# Mutating a minibinder against a Haloarculaceae oxidoreductase domain

The starting design is a helical minibinder of 70 residues that rests mainly on its third helix, with some support from its first. Its target is an oxidoreductase molybdopterin-binding domain-containing protein from Haloarculaceae, possibly just one domain of it. All structures here are models, and all binding outcomes are predictions drawn from them rather than measurements.

Target sequence: MASQEPIVTVEGDSEVILADTPDARDRFEWQTREFTINCHSGRKIEGRWSGFPIAPVAEAAEFPPETTHLLMTADDGYRACVDAWFGLEGFVGFVCERLTVEGGDAYALRETPRFLAPEIDSSRTIRNLSTIEAIELQPDEEARDYEAGH

Starting design: NLKKKLKKIVKEAFEKYKKKYGDDDFVEKLIEKIAKFFAKETGFDIDKIKYRGFFYNYLRRLIYKLLKEQ

The predicted pose of the binder on its target:
């Protein structure tokens, strides 16, 4: 089975195509980071991921100054909407080096690319990430209004 | 945890300075005070945050919600 090269399209005033390529690794800050994913059940999923921090990519995509949130969409249309400030502390994992829950391997949860951030609930660690879009919510809107259908 | 800590700082500052500032610049003046508190409390160098505007947008939204509750 031939492997596919997944991409994440990052959309601000400019568009950046993010992928695990030599050009992207040179242009952005390829690194390996540890993340804990908090499940609603109380379980914690411990992972080690290689990929890119979001902030340099957001700068290259020229996120507008009025941006309030990041709207992340999976390849199946599932969406997560997070405050831009918290989202910029996040990470796009292209390679899952290790993923465990309760000491056992969590292989089935290694889908990439994945949005990750410190101390994040599993519902916001969107898997099979396809796009990241800078958006401006009106003062009376909530992030969940943009996650409708999920 | 950082998000909850920031929300607490915003609420406390809102209540503390609300009585002192009753003008059209209240929200923006309060944002500046909160950013300074947050930088001091967390060790963040607010002048080096590349996306400071997004931080201010988040603070502004929190303050507007508190104003609406009144």
């Amino acid at each position: 089975m031939a492997s596919q090269e997944p991409i994440v399209t990052v959309e601000g005033d400019s568009e950046v195509i993010l992928a695990d390529t030599p050009d992207a690794r040179d242009r952005f800050e390829w690194q390996t980071r540890e993340f804990t994913i908090n499940c609603h059940s109380g379980r914690k999923i411990e992972g080690r991921w290689s990929g890119f921090p979001i902030a340099p990519v957001a700068e290259a995509a020229e996120f507008p100054p009025e941006t309030t949130h990041l709207l992340m969409t999976a390849d199946d249309g599932y969406r997560a909407c997070v405050d831009a400030w918290f989202g910029l502390e996040g990470f796009v994992g292209f390679v899952c080096e290790r993923l465990t829950v309760e000491g056992g391997d969590a292989y089935a949860l290694r889908e990439t690319p994945r949005f990750l951030a410190p101390e994040i609930d599993s519902s916001r660690t969107i898997r099979n990430l396809s796009t990241i879009e800078a958006i401006e919510l009106q003062p009376d809107e909530e992030a969940r209004d943009y996650e409708a259908g999920h | 945890n950082l998000k909850k800590k920031l929300k607490k700082i915003v609420k406390e500052a809102f209540e503390k300075y609300k009585k002192k500032y009753g003008d059209d610049d209240f929200v923006e003046k309060l944002i500046e005070k909160i950013a300074k508190f947050f930088a001091k409390e967390t060790g963040f160098d607010i002048d080096k945050i590349k996306y400071r505007g997004f931080f201010y947008n988040y603070l502004r939204r929190l303050i507007y919600k508190l104003l609406k509750e009144q």

The binder's Tyr51, Phe54, Phe55 and Tyr58 cover a largely nonpolar target patch around Ala84, Trp85, Phe86 and Leu88. Its Asn57 and Arg61 hydrogen-bond to target backbone, while its Lys3, Lys50 and Lys65 pair with the target's Asp83, Glu59 and Glu142, respectively. Each mutant is made from, and compared with, the best design so far, called the template.

## F54L

What happens when F54L puts leucine in the middle of the binder's third helix?

The mutant ranks worse. Phe54 lies against the target's Pro65, Thr67, Ala84 and Leu88, whereas with leucine the complex cannot be modeled reliably. In this template, the smaller side chain may fill that space too poorly.

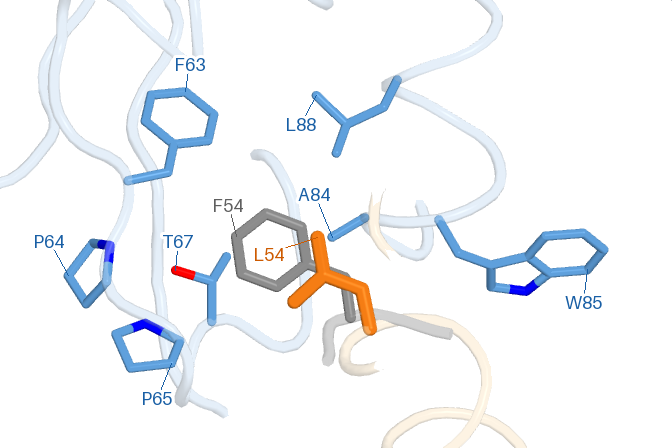
F54L with target Pro65, Thr67, Ala84 and Leu88, showing the old side chain in gray, the new one in orange and target residues in blue. Throughout, dashed lines are the polar contacts of just the one model drawn; the text counts only contacts that most of the models share.

## L2Q

How does L2Q, at the start of the first helix, affect the design?

It ranks far better and becomes the template. Leu2 only grazes the target's Trp85 and Phe86, while Gln2 hydrogen-bonds to Trp85 and rests against Phe86. An amide plausibly suits this edge, since tryptophan offers a polar NH as well as a greasy ring. The gain comes even though binder Lys3 loses its salt bridge and Leu6 eases away from target Trp85.

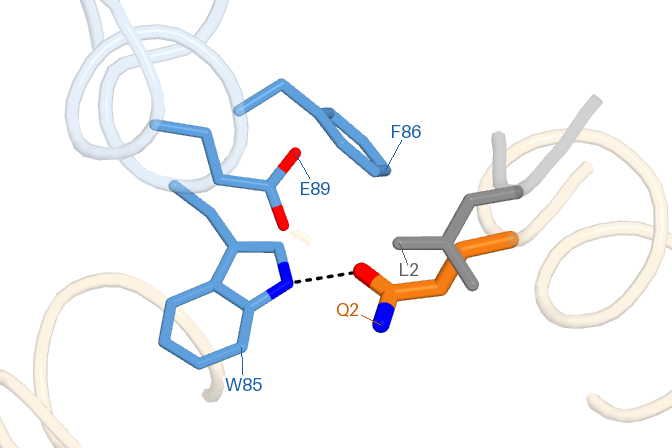
L2Q beside target Trp85, Phe86 and Glu89.

## F55Y

What does the hydroxyl added by F55Y do on the third helix?

The mutation is computed to be very unfavorable. Phe55 touches the target's Trp85, but the tyrosine version has no dependable placement. The hydroxyl may be crowded, or buried without a partner.

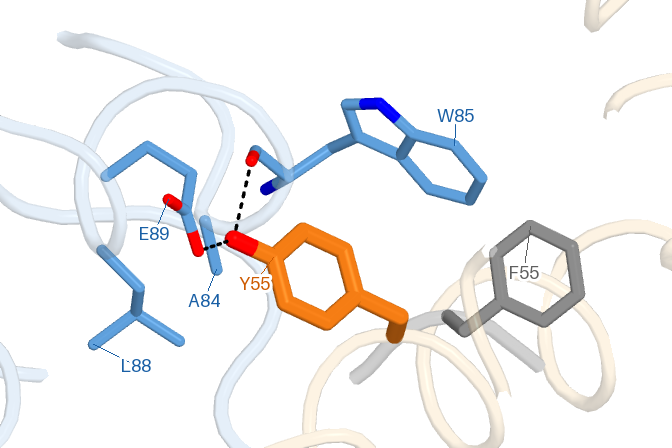
F55Y near target Ala84, Trp85, Leu88 and Glu89.

## K3H and L6F

How do K3H and L6F, two rings on the first helix, compare with the template?

Together they rank worse. His3 keeps the lysine's contact with target Phe86, and Phe6 presses against target Trp85 and Phe86, which leucine only brushes. Binder Lys50 and Tyr58 also reach Trp85, but Phe54 leaves target Ala84. Extra bulk at the edge may disturb the central fit, though neither mutation can be singled out.

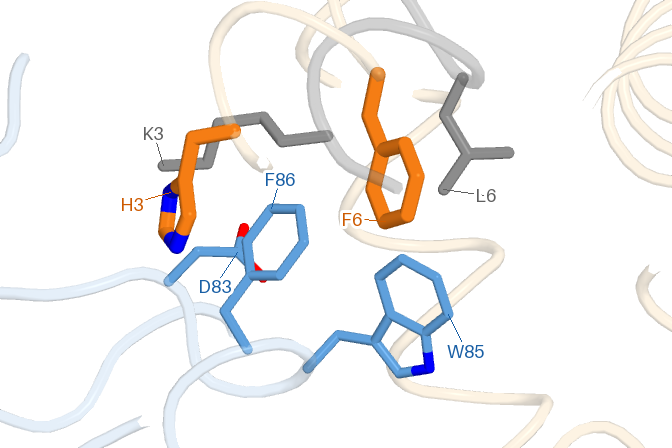
K3H and L6F with target Asp83, Trp85 and Phe86.

## K50L and Y51K

What follows when K50L and Y51K move a positive charge one step along the third helix?

This mutant ranks far worse. Leu50 settles against the target's Ala58 and Glu59, and Lys51 forms a salt bridge with its Glu89. Gone are Tyr51's contact with target Leu88 and hydrogen bond to the target's Ala55 backbone, while binder Lys3 and Tyr58 leave Phe86. An exposed ion pair may be poor compensation for the ring.

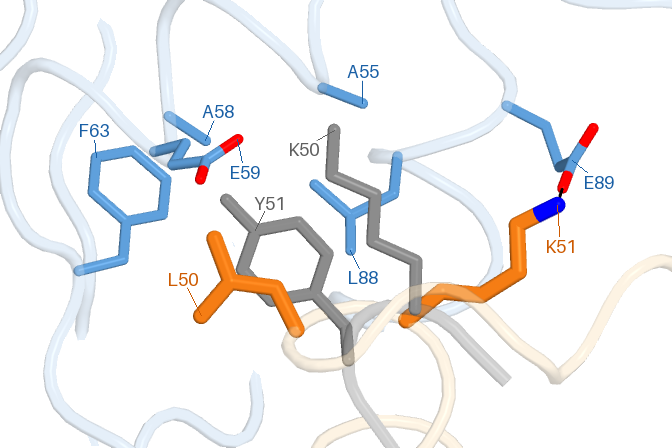
K50L and Y51K among target Ala55, Ala58, Glu59, Leu88 and Glu89.

## K50L and G53A

And if K50L is paired with G53A, in the same helix?

The pair is computed to be favorable, and both mutations join the template. Lys50 by now scarcely reaches target Glu59, whereas Leu50 lies against both Ala58 and Glu59. Ala53 meets target Pro65, where glycine has no lasting contact, and alanine also tends to stabilize helices. Either could supply the gain, and the previous loss now looks more attributable to Y51K.

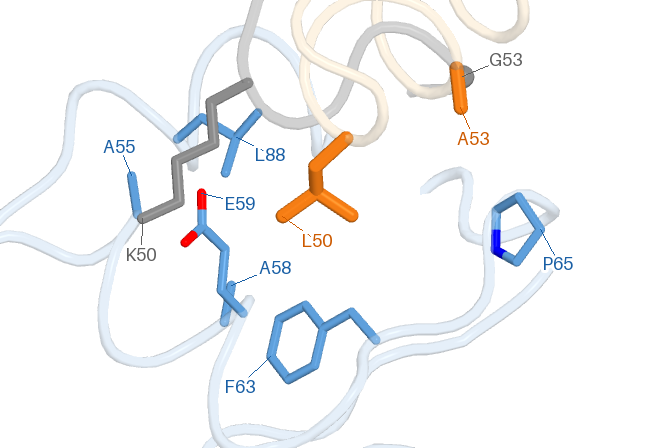
K50L and G53A near target Ala58, Glu59 and Pro65, with the old binder superimposed on the new pose.

## A53L and F54V

How does the third helix respond when A53L enlarges one residue and F54V shrinks its neighbor?

The result ranks far worse, and its position on the target is uncertain. In the template, Ala53 touches target Pro65 and Phe54 nestles among target Phe63, Thr67, Ala84, Trp85 and Leu88. Leucine could crowd the proline, valine could leave a gap, or both.

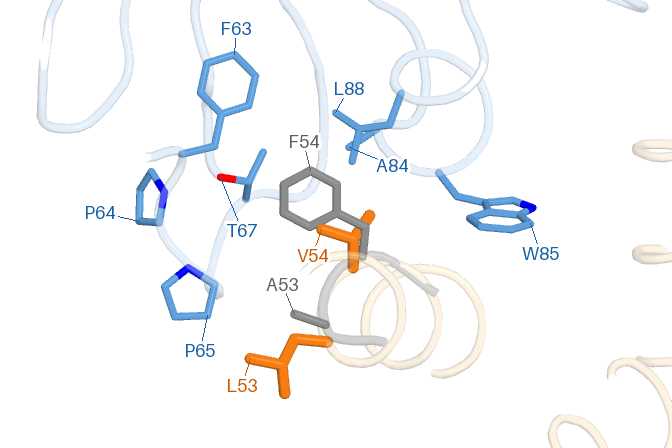
A53L and F54V with target Phe63, Pro65, Thr67, Ala84, Trp85 and Leu88.

## A53V and F54L

What about A53V and F54L at the same two positions?

They are computed to be strongly unfavorable. Val53 still touches target Pro65, and Leu54 keeps the phenylalanine's partners except target Phe63. Elsewhere, binder Gln2 and Tyr51 lose their hold on target Trp85, although Lys3 regains its salt bridge to Asp83. The binder seems to sit differently.

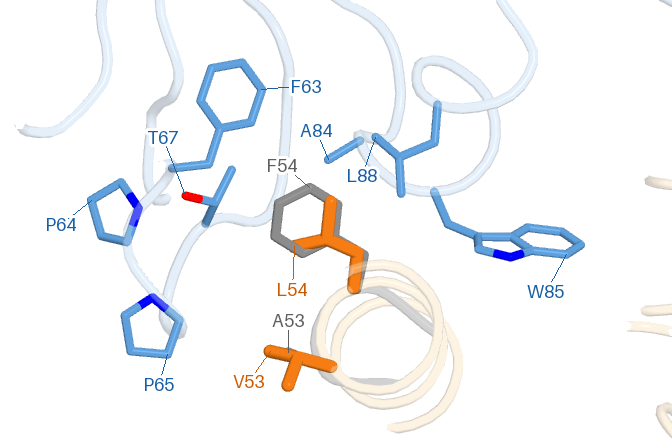
A53V and F54L with target Phe63, Pro65, Thr67, Ala84, Trp85 and Leu88.

## F54L beside Ala53

How does F54L alone fare now that the template carries Leu50 and Ala53?

It ranks about the same, so the template keeps Phe54. Leu54 holds the target's Thr67, Ala84 and Leu88 but misses Phe63 and Trp85, and binder Gln2 loses its hydrogen bond to Trp85. The mutations adopted since the first F54L mutant may make the ring less necessary. The comparison also implicates Val53 in the preceding loss, perhaps because its branched side chain suits a tight helical site poorly.

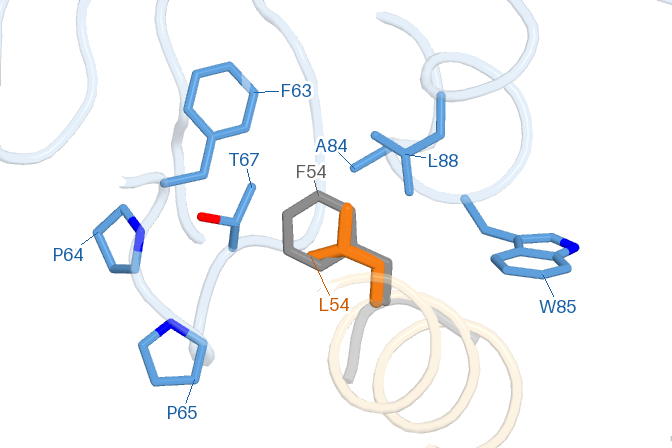
F54L amid target Phe63, Thr67, Ala84, Trp85 and Leu88.

## K3L and Y51W

What comes of combining K3L in the first helix with Y51W in the third?

The combination ranks worse. Leu3 only skims target Phe86, which lysine contacts fully. Trp51 keeps the target's Ala55 and Leu88 but trades Trp85 for Glu89, and binder Gln2's hydrogen bond to Trp85 disappears. The larger ring or the lost charge could be responsible.

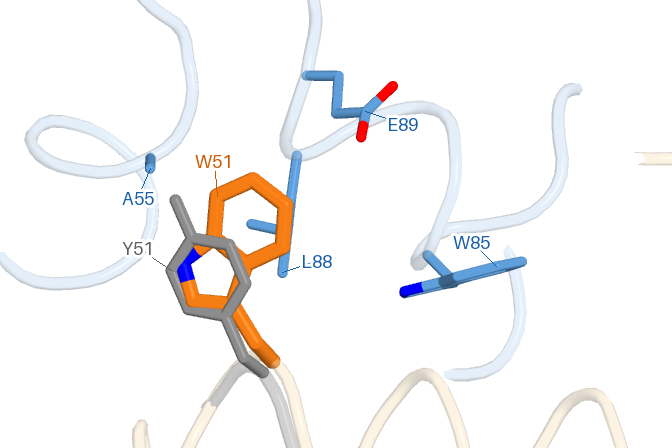
Y51W with target Ala55, Trp85, Leu88 and Glu89.

## R61I

What is the effect of R61I, farther along the third helix?

It is computed to be highly unfavorable. Arg61 stretches past the target's Thr68, His69 and Leu137 and hydrogen-bonds to the backbone of Gln138 and Glu141. Isoleucine has neither the reach nor the hydrogen-bond donors, which probably explains why no convincing complex emerges.

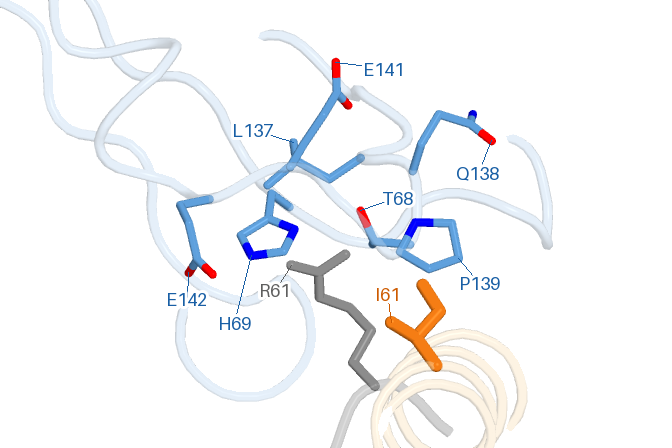
R61I near target Thr68, His69, Leu137, Gln138 and Glu141.

## Y58I

Where does Y58I, one helical turn earlier, leave the design?

The mutant ranks far worse. Tyr58 spreads across the target's Asp83, Trp85 and Phe86, and with isoleucine the model finds no trustworthy arrangement. A broad ring with a polar tip seems better matched to this partly aromatic, partly charged surface.

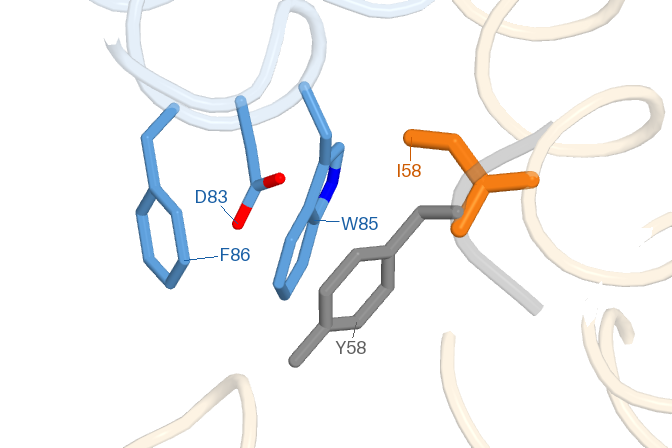
Y58I with target Asp83, Trp85 and Phe86.

## Q2H and F54W

How do Q2H at the binder's tip and F54W at the center of the interface perform?

This pair is computed to be unfavorable. His2 forfeits glutamine's hydrogen bonds to target Trp85 and Glu119. Trp54 adds contact with target Pro65 and a hydrogen bond to the Pro64 backbone, but loses Trp85, while binder Leu50 leaves target Ala58. Either mutation could account for the decline.

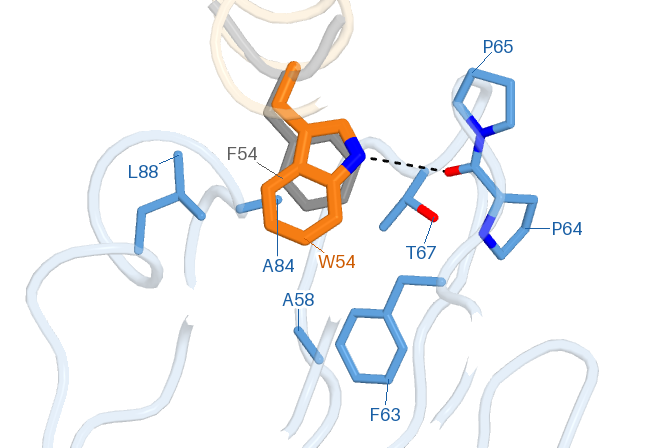
F54W among target Ala58, Phe63, Pro64, Pro65, Thr67, Ala84 and Leu88.

## Q2I and L6Q

What if Q2I and L6Q shift the glutamine one turn along the first helix?

The design ranks worse. Gln6 takes over the hydrogen bond to target Trp85, and Ile2 lies against target Glu119, keeping the backbone hydrogen bond there. At the far end, binder Tyr64 loses target Pro139. The bond to Trp85 apparently is not enough in itself, and its geometry may matter.

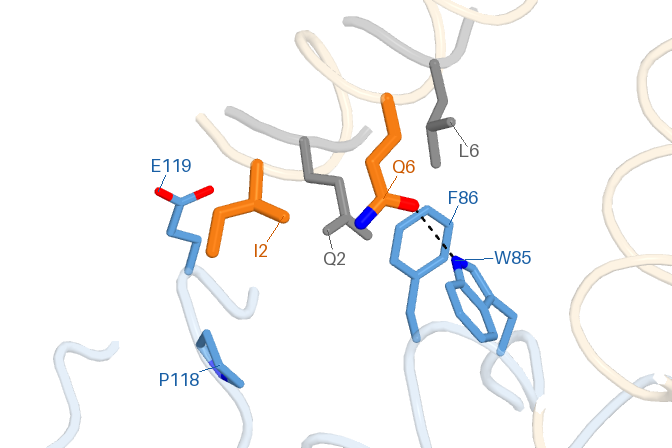
Q2I and L6Q beside target Trp85, Phe86 and Glu119.

## K3R and I46L

What do K3R in the first helix and I46L in a binder loop bring?

The mutant ranks better, and both mutations are carried forward. Arg3 keeps lysine's contact with target Phe86 and adds a salt bridge to Asp83 and a hydrogen bond to the Glu119 backbone. Binder Gln2 also returns to Phe86. Arginine's broad charged tip offers a plausible explanation, since position 46 has no persistent target contact before or after, but Leu46 could help through the binder's own fold.

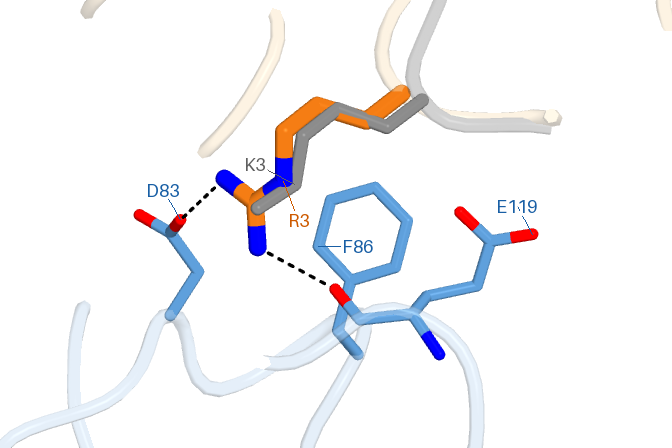
K3R with target Asp83, Phe86 and Glu119.

## L6V and F54Y

How does the template take L6V in the first helix together with F54Y in the third?

These mutations are computed to be unfavorable. Val6 moves closer to target Trp85 than leucine does. Tyr54 hydrogen-bonds to the target's Thr67 and Pro64 backbone and gains Pro65, but loses Phe63. Meanwhile binder Gln2 lets go of Trp85, Phe86 and Glu119, which may outweigh the new bonds.

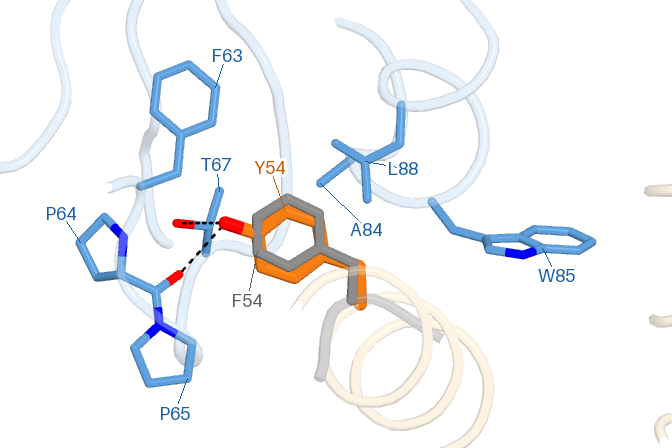
F54Y with target Phe63, Pro64, Pro65, Thr67 and Trp85.

## D25N and Y51K

What happens when Y51K is accompanied by D25N, in a binder loop?

The mutant ranks worse. Neither residue at position 25 engages the target consistently. Lys51 again pairs with target Glu89 and this time keeps Leu88, but gives up the tyrosine's contacts with Ala55 and Trp85. Binder Gln2 loses its contacts too. Both Lys51 mutants thus suggest a preference for the ring, though neither tests it alone.

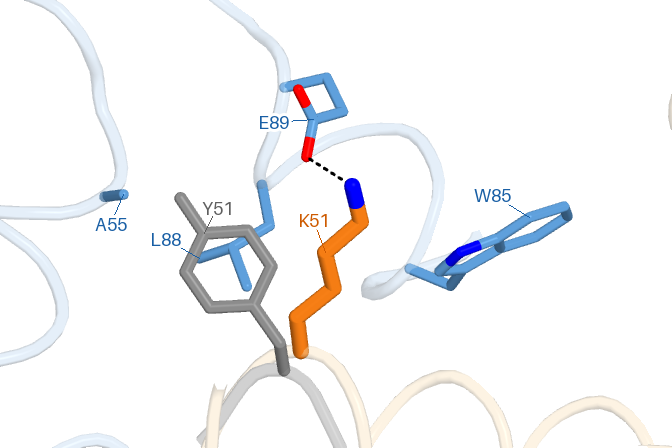
Y51K near target Ala55, Trp85, Leu88 and Glu89.

## Q2R and F55M

How do Q2R and F55M, both facing target Trp85, work out?

Their combined effect is computed to be unfavorable. Arg2 abandons the target's Trp85, Phe86 and Glu119 for a salt bridge with Glu89. Met55 still touches Trp85, but binder Tyr51 no longer does, and Tyr64 leaves target Pro139. Looser coverage of the tryptophan may be the cost, with the blame undivided.

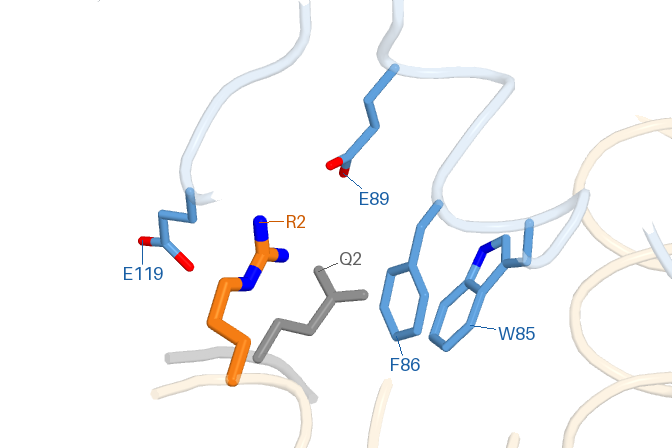
Q2R with target Trp85, Phe86, Glu89 and Glu119.

## F54T and N57T

What results from F54T and N57T, two threonines on the third helix?

This mutant ranks far worse and yields no reliable binding geometry. It removes both Phe54's broad nonpolar contact and the amide of Asn57, which hydrogen-bonds to the backbone of target Pro65 and Thr67. Threonine is probably too short for either job, and it also favors helices weakly.

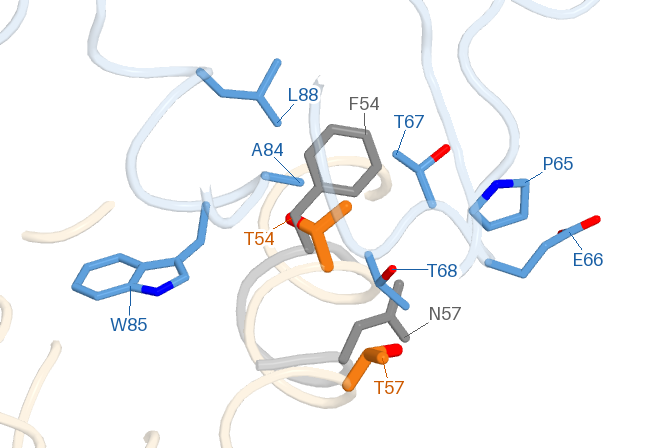
F54T and N57T near target Pro65, Thr67, Ala84, Trp85 and Leu88.

## What this target wants from a binder

The best design carries L2Q, K3R, I46L, K50L and G53A. It ranks far better than the start, and its interface is predicted with confidence.

Final design: NQRKKLKKIVKEAFEKYKKKYGDDDFVEKLIEKIAKFFAKETGFDLDKILYRAFFYNYLRRLIYKLLKEQ

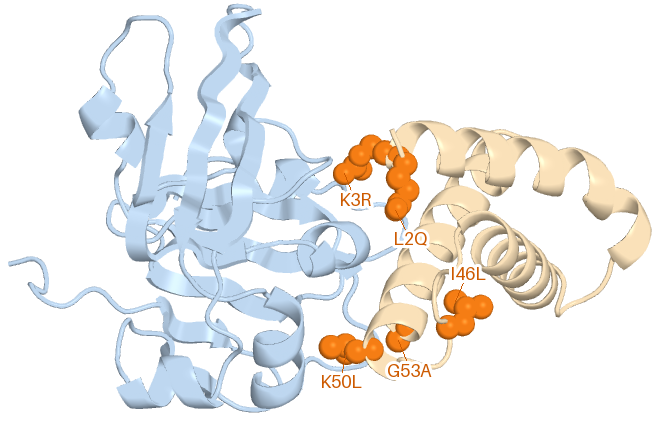
The whole final complex, with the target in pale blue, the binder in pale orange and side chains that differ from the start as orange spheres.

The predictions favor an aromatic face of binder Tyr51, Phe54, Phe55 and Tyr58 over the target patch around Trp85 and Leu88. Position 54 needs a sizable nonpolar side chain, with leucine matching phenylalanine only in the later template. Beside this face, Leu50 and a small Ala53 are favored as a pair, against target Ala58 and Pro65.

At the edges, the models favor polar side chains that reach specific partners: binder Gln2 to target Trp85, Arg3 to Asp83 and the Glu119 backbone, and Arg61 to the backbone around Gln138. Binder Asn57 also bonds to target backbone and Lys65 pairs with target Glu142, though neither is tested alone.

The predictions argue most directly against tyrosine at binder position 55 and isoleucine at 58 or 61. Paired mutations also caution against enlarging position 53, putting valine or threonine at 54, and trading contacts around target Trp85 for a salt bridge to Glu89. Several mutants gain contacts yet rank worse, so each new interaction has to be weighed against what it displaces.